Shaping a nanobody against a bacterial four helix bundle protein

A loop between helices poses an awkward chemical problem. At this site on a bacterial four helix bundle protein, nonpolar and aromatic side chains lie among charged residues and polar backbone groups, and a binder has to make up for whatever water it strips from them. Every structure and outcome described here came from computational prediction, and none was confirmed by experiment.

The target sequence: MSINSYKDLKVWQRSMELVEEIYKLTAKMPKSETYGLSIQMRRAAISIPSNIAEGYRRQSQGAYHQFLLIANGSAAELETQLELVKRLPHTFHLDTTKANELLLEVLKMLNVLIRKVQGRK

The starting nanobody (VHH): QLQLVESGGGLVQAGGSLRLSCTASGSVRPAGWFRQGPGKEREFVASIVVRTGIIYYVDSVKGRFTISRDNAKNTLYLQMNSLKSEDTAVYYCAARAPRDKDNTVHWGKGTRVTVSS

Predicted complex (target, then binder):
Amino acid sequence: MSINSYKDLKVWQRSMELVEEIYKLTAKMPKSETYGLSIQMRRAAISIPSNIAEGYRRQSQGAYHQFLLIANGSAAELETQLELVKRLPHTFHLDTTKANELLLEVLKMLNVLIRKVQGRK
Amino acid sequence: QLQLVESGGGLVQAGGSLRLSCTASGSVRPAGWFRQGPGKEREFVASIVVRTGIIYYVDSVKGRFTISRDNAKNTLYLQMNSLKSEDTAVYYCAARAPRDKDNTVHWGKGTRVTVSS
Repeated sequence: MSINSYKDLKVWQRSMELVEEIYKLTAKMPKSETYGLSIQMRRAAISIPSNIAEGYRRQSQGAYHQFLLIANGSAAELETQLELVKRLPHTFHLDTTKANELLLEVLKMLNVLIRKVQGRK
Repeated sequence: QLQLVESGGGLVQAGGSLRLSCTASGSVRPAGWFRQGPGKEREFVASIVVRTGIIYYVDSVKGRFTISRDNAKNTLYLQMNSLKSEDTAVYYCAARAPRDKDNTVHWGKGTRVTVSS
């Protein structure tokens, strides 16, 4: 069997691209958001590939499943934050299209993967 | 198709005042003012979320500029007091339509403000 790494997972690769896009988006926010929405979105985005990787390295399907659920929760948090970007007075002018597209892809892949490991504890 | 038309720009002495208007062809949520100075990127100035009344200003204009709106006329105002030479810019109105059906920010053509010392 070839070397198994979470870096070979498409969901991890796409979630890394999502992190890059979130950093580009949040860099355009006013300085007043440095310790507000910007840092929260970056945290939520980073959490997605981080938890995928951590779950992958666990030697238990139950633990893997739990970390994937945490990643999925972080994706929902980020989805909510991207909606806030469109609604808030100082960020509504930012283009969230690429971030939303990447997040949708990540959500779909996460759901498939979660179902695959579901029930294997 | 949402259209935004700015007016009220002009030449004014430092310390003076101007009132900008932005009339929208339909309802907006949110809406705000942006500006682009000579050789600079477009920057946020002030905005308002129509439904909640939440207002936000960039630090450099706090206490000098006031954003307001007239819902009946679909008009957004920017009262600019104590103007400085660094306020010289083309001022743009921007808004999103309610529900954000097309995920599009709508921009006006801009109105020029020149502050002379």

Residues are numbered sequentially along each chain, without an antibody numbering scheme. The starting nanobody could not be placed on the target with confidence. It served as the current lead until a candidate improved on it, and each candidate was built on the lead of the moment.

The first candidate carried Y56N, just past CDR2, and predicted binding was essentially unchanged. Trading an aromatic ring for a small amide left the nanobody without a reliable placement, so there were no contacts to compare. The swap was dropped.

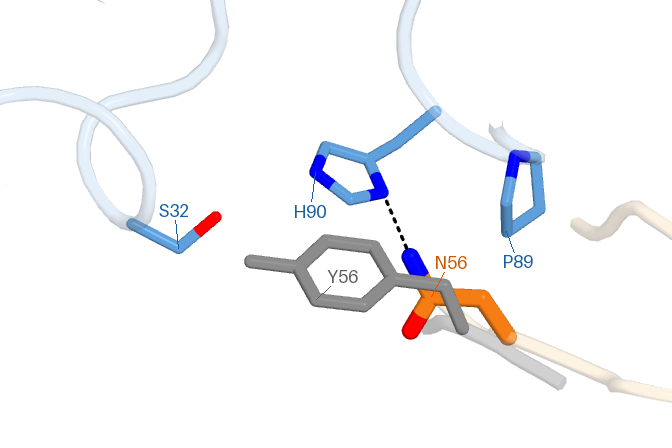
Y56N near target Ser32, Pro89 and His90, with the old side chain in gray, the new one in orange and target residues in blue. Here and below, any dashes link polar atoms that lie close in one sampled model; the text follows the consensus of the predictions, so the two can differ.

S47T, on the strand leading into CDR2, was computed to be about neutral. The complex did take on a defined arrangement, with binder Thr47 hydrogen bonding to the backbone of target Pro89 and resting against Pro89 and Phe92. Plausible contacts alone did not amount to a gain, and the starting design remained the current lead.

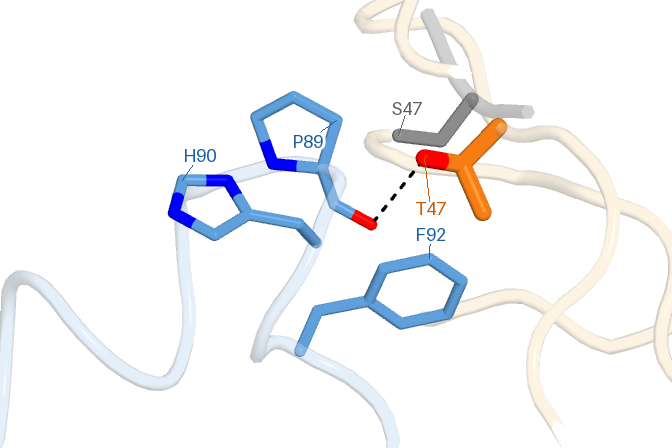
S47T with target Pro89, His90 and Phe92.

Combining P30Y, I54F, A94R and R96W gave a predicted loss. These swaps put bulkier side chains into all three CDRs, but neither version had a trustworthy placement, so contacts could not explain the result. None was kept.

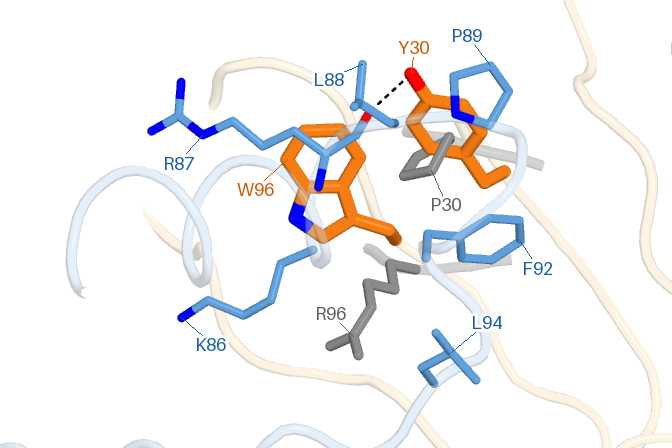
P30Y and R96W with target Lys86, Arg87, Pro89, Phe92 and Leu94.

With P30V alone, in CDR1, the nanobody was predicted to bind more tightly. Where the placement had been uncertain, binder Val30 now lay against target Pro89 and Phe92. Valine offers a compact nonpolar surface suited to those rings, and it also lifts proline's restriction on the backbone; either could have helped. This candidate became the current lead.

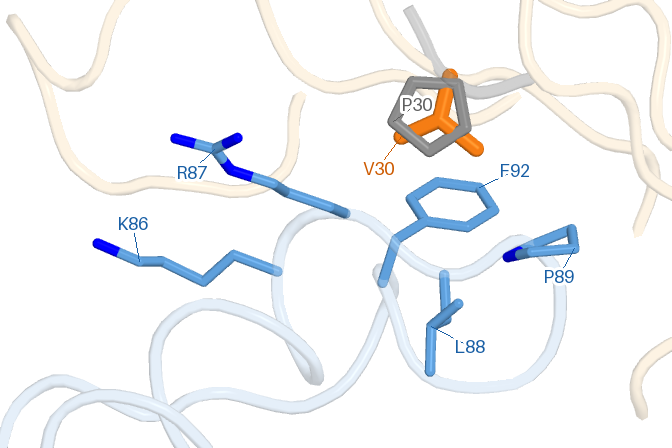
P30V beside target Pro89, Phe92 and nearby residues.

The CDR3 swaps R96Q and V105Q produced a large predicted loss. In the current lead, binder Arg96 lay along target Lys86 and Phe92 and hydrogen bonded to the backbone of Phe92 and Leu94, while binder Val105 touched target Phe92 and His93. With the glutamines, no dependable complex emerged. Glutamine lacks arginine's reach and is more polar than valine, so either swap could have been responsible. Both were discarded.

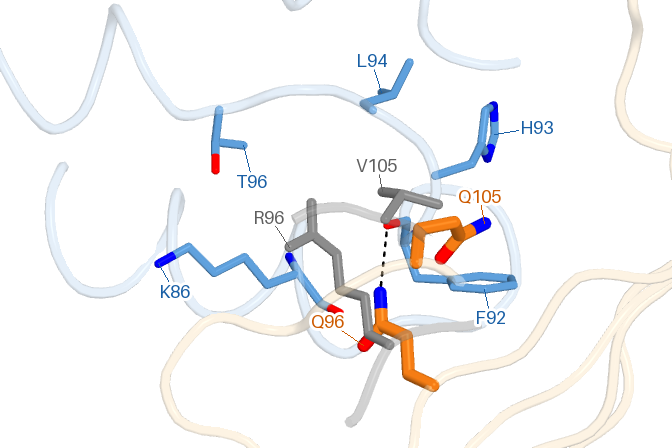
R96Q and V105Q with target Lys86, Phe92, His93 and Leu94.

R29K, G32W, I48Y and R96Q together were computed to be strongly unfavorable. Beforehand, binder Arg29 had touched target Arg87 despite their like charges, binder Gly32 had grazed target Phe92, and binder Ile48 had made no consistent contact. Afterward the placement became uncertain. Losing the Arg96 hydrogen bonds or forcing tryptophan into a glycine's space were both plausible causes, and the current lead stood.

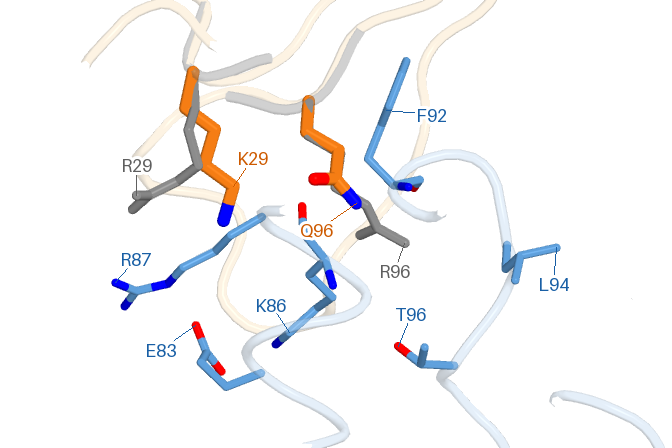
R96Q and R29K, overlaid on the earlier design's pose, with target Glu83, Lys86, Arg87 and Phe92.

A candidate with I48L, V49Y, R96S and D100L was predicted to bind far more weakly. Binder Val49 had rested on target Pro89, and binder Asp100 had formed a salt bridge with target Lys86, though close to the negative charge of target Glu83. The variant had no well-defined binding mode. Serine could hardly span the distance Arg96 covered, and leucine could not form a salt bridge, but the individual costs were not separable. The set was rejected.

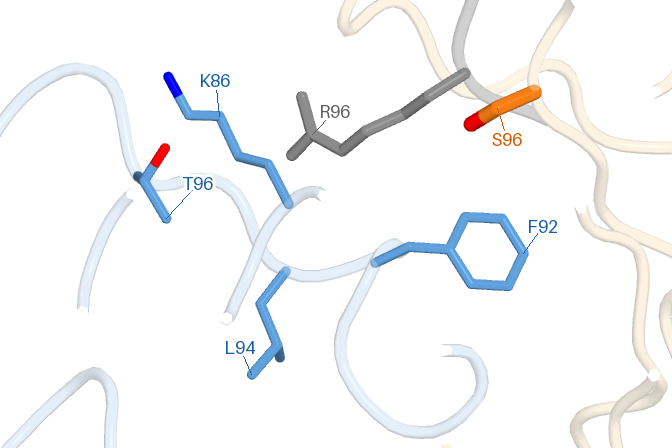
R96S with target Lys86, Phe92, Leu94 and Thr96.

I54W, in CDR2, brought a predicted gain. Binder Ile54 had only brushed target Pro89, whereas Trp54 spread across Leu88, Pro89 and His90. The broad indole ring probably covered loop surface that isoleucine could not reach. Elsewhere, a backbone hydrogen bond appeared between binder Asn103 and target Thr97. The swap joined P30V in the current lead.

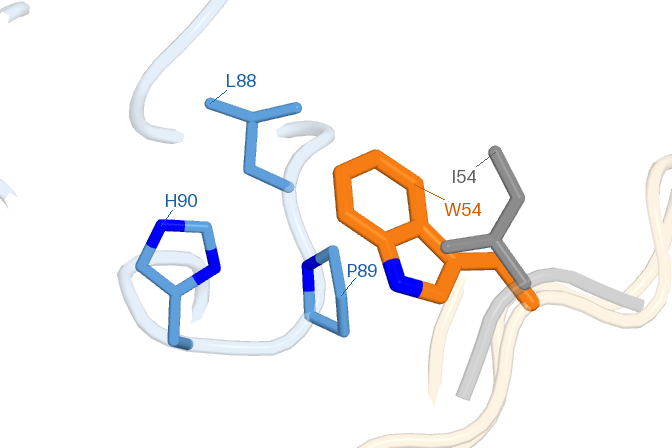
I54W with target Leu88, Pro89 and His90.

With A94F, at the base of CDR3, predicted binding was sharply reduced. The methyl group of binder Ala94 had sat against target Phe92, and with phenylalanine the nanobody could no longer be placed reliably. A large, rigid ring likely did not fit the space available in this design. Alanine stayed.

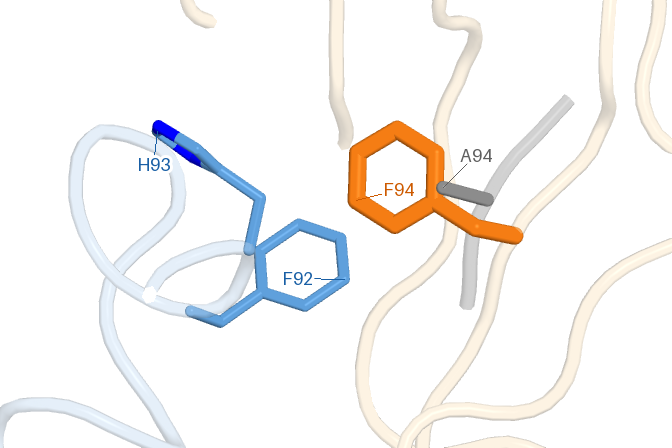
A94F with target Phe92 and His93.

The pair W54I and I55A was computed to be unfavorable. Back as isoleucine, binder position 54 gave up its contacts with target Leu88, Pro89 and His90, and the backbone hydrogen bond between binder Asn103 and target Thr97 disappeared. Binder position 55 made no lasting contact in either form. Given the earlier single swap, removing tryptophan was the likelier cause, and the current lead was retained.

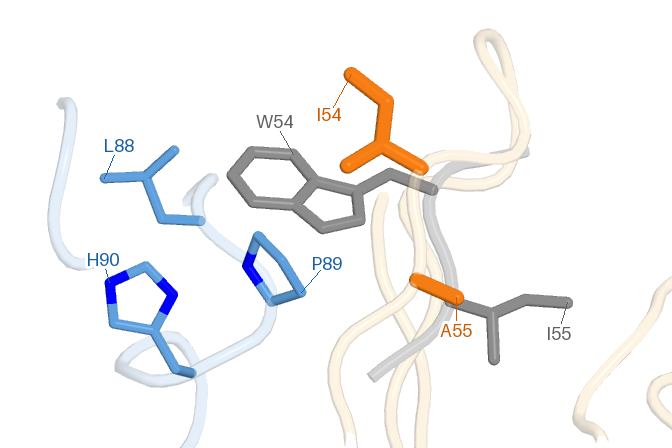
W54I and I55A with target Leu88, Pro89 and His90.

When S47G was combined with A94L, predicted binding was improved. Binder Ser47 had touched target Pro89 and hydrogen bonded to its backbone, while Gly47 hardly reached it. Binder Leu94 kept alanine's contact with target Phe92 and extended to His93.

The surroundings shifted too. Binder Phe44 settled onto target Pro89 and His90, and binder Tyr56 gained a hydrogen bond to target Ser32. Meanwhile binder Phe34 left target Phe92, and binder Asn103 lost its hydrogen bond to target Lys86 and its backbone hydrogen bond to Thr97. Trimming one side chain while enlarging another may have let the target loop sit better against the framework's aromatic rings. Both swaps were carried forward.

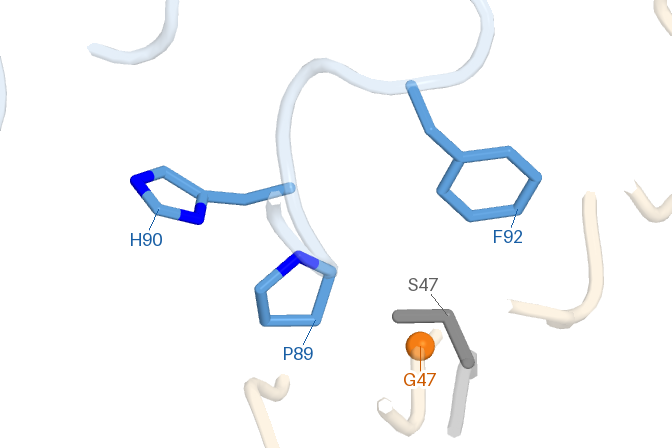
S47G with target Pro89, His90 and Phe92.

A31G, G32L, Y56H and V105Q led to a large predicted loss. Binder Ala31 and Gly32 had been at the fringe of target Phe92, and binder Val105 had touched target His93. Binder Tyr56 had covered target Pro89 and His90 while bonding to Ser32. The variant found no convincing placement. Histidine may have been too short to do tyrosine's job, although bulk at 32 and glutamine at 105 had also featured in earlier losses. The current lead was kept.

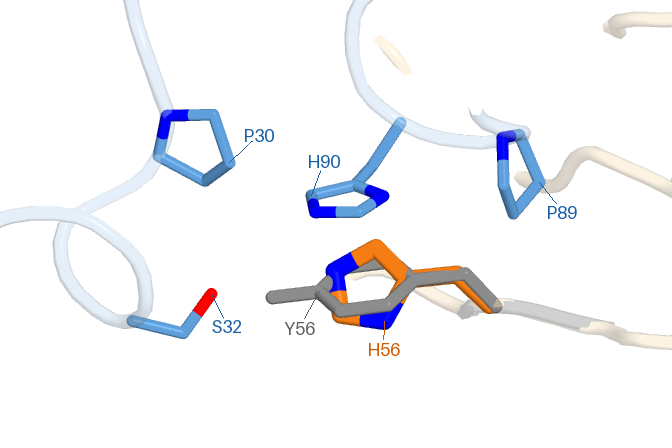
Y56H, overlaid on the earlier design's pose, with target Pro30, Ser32, Pro89 and His90.

The candidate bearing A31S, P98L, R99D and D102K was predicted to bind more tightly. Binder Ser31 only grazed target Phe92, as alanine had, and the three CDR3 positions made no persistent contact before or after. A hydrogen bond from binder Asn103 to target Thr97 was even lost. The contacts did not explain this gain, and all four swaps entered the current lead as a group.

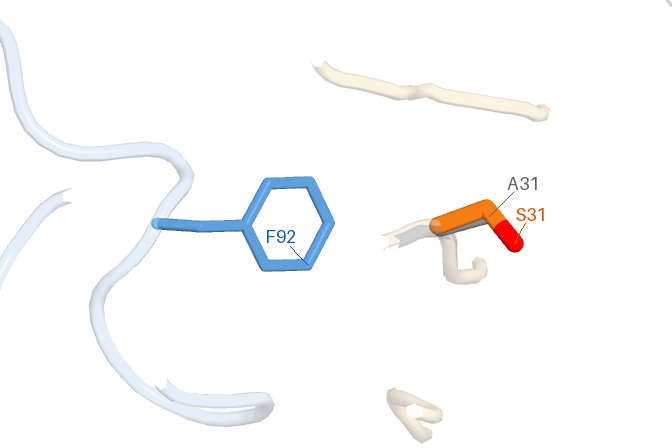
A31S with target Phe92.

V50S, in CDR2, left predicted binding about where it was. Neither valine nor serine engaged the target consistently, which probably explained why the change in polarity mattered so little. The current lead kept Val50.

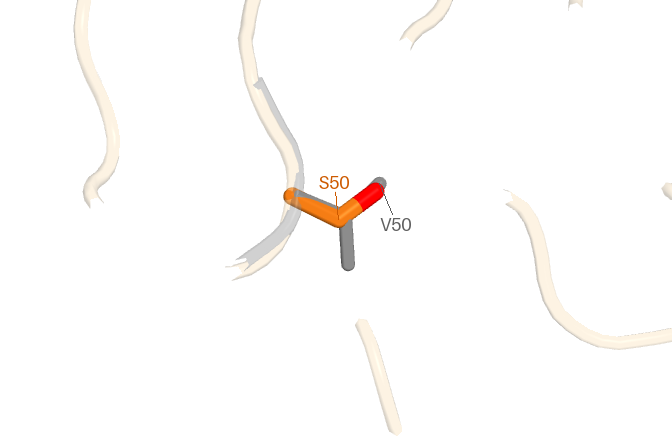
V50S, with no target residue near enough to be drawn.

L94M gave a predicted loss. Binder Met94 touched target Phe92 and His93 just as leucine had, and binder Phe44 even gained contact with His93, so the contacts offered no clear reason. Perhaps the flexible, unbranched chain filled the space less snugly. Leucine was retained.

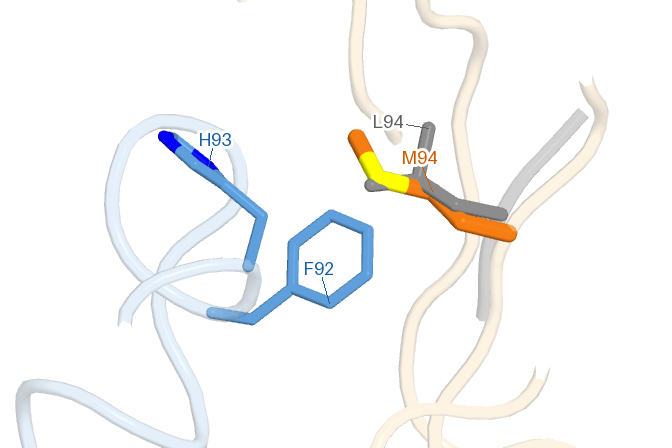
L94M with target Phe92 and His93.

At the neighboring CDR3 position, A95L made no appreciable difference to predicted binding. Both alanine and leucine only skimmed target Phe92, suggesting that the added bulk pointed away from the interface. The swap was not adopted.

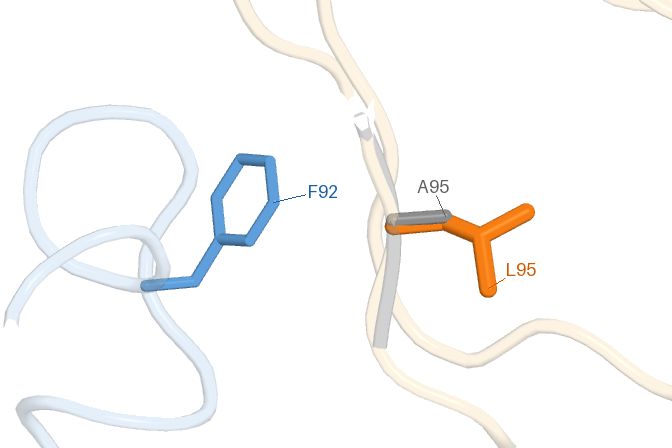
A95L with target Phe92.

L94I was computed to be roughly neutral. Binder Ile94 held on to target Phe92 but no longer reached His93. Binder Phe44 picked up target His93 while leaving Pro89, and binder Tyr56 added contact with target Pro30. These exchanges may have balanced out, and the current lead kept Leu94.

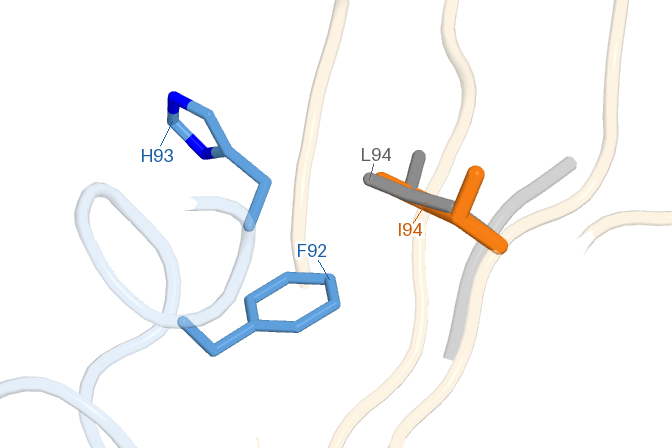
L94I with target Phe92 and His93.

With G47S and L94A, which restored the starting residues at both positions, predicted binding was reduced. Binder Ser47 regained its contact with target Pro89 and its hydrogen bond to that backbone, and binder Phe34 returned to target Phe92. However, binder Ala94 fell short of target His93, and binder Phe44 lost target Pro89. The recovered hydrogen bond apparently did not compensate for the altered packing, so Gly47 and Leu94 stayed.

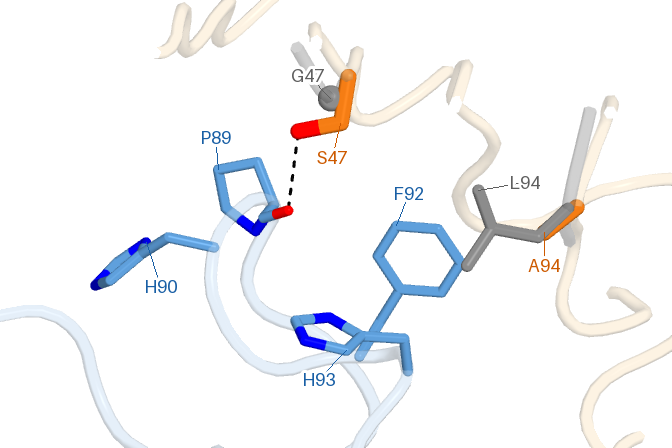
G47S and L94A with target Pro89, His90, Phe92 and His93.

The best design overall therefore carried P30V, A31S, S47G, I54W, A94L, P98L, R99D and D102K. It was predicted to bind far more tightly than the starting nanobody, with a confidently modelled interface.

Its sequence: QLQLVESGGGLVQAGGSLRLSCTASGSVRVSGWFRQGPGKEREFVAGIVVRTGWIYYVDSVKGRFTISRDNAKNTLYLQMNSLKSEDTAVYYCLARALDDKKNTVHWGKGTRVTVSS

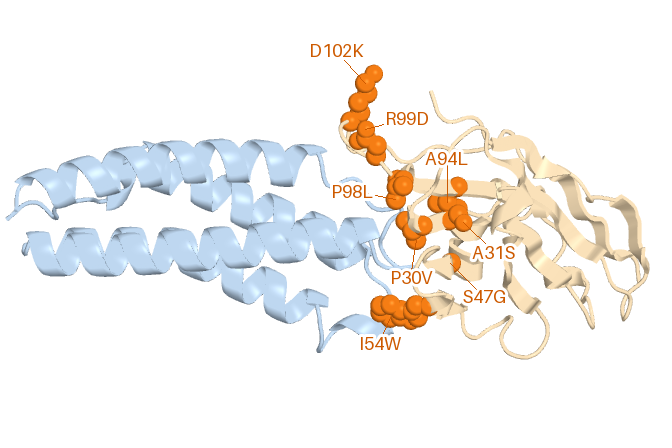
The whole final complex, with the target in pale blue, the binder in pale orange and side chains that differ from the start as orange spheres.

Taken together, the predictions favored a nonpolar and aromatic surface around the target loop from Leu88 to Leu94. Target Pro89 and His90 were covered by binder Trp54, Tyr56 and Phe44, with Val49 also against the proline and Tyr56 bonding to target Ser32. Target Phe92 and His93 were met by binder Val30, Leu94, Val105 and Phe34. Single swaps gave the clearest support for valine at 30, a broad ring at 54 and a branched aliphatic side chain at 94, where leucine and isoleucine did about equally well. The gain from Leu94 came paired with Gly47, so the predictions favored keeping them together.

Binder Arg96 supplied hydrogen bonds to the loop's backbone. Every candidate that replaced it was predicted to bind more weakly, although it was never changed alone, and the same caveat applied to bulk at binder position 32 and glutamine at 105. The predictions argued more directly against methionine at 94, and against phenylalanine there, at least alongside Ser47. They favored preserving the arginine and fitting nonpolar side chains closely to the target's rings, even at the cost of a hydrogen bond elsewhere.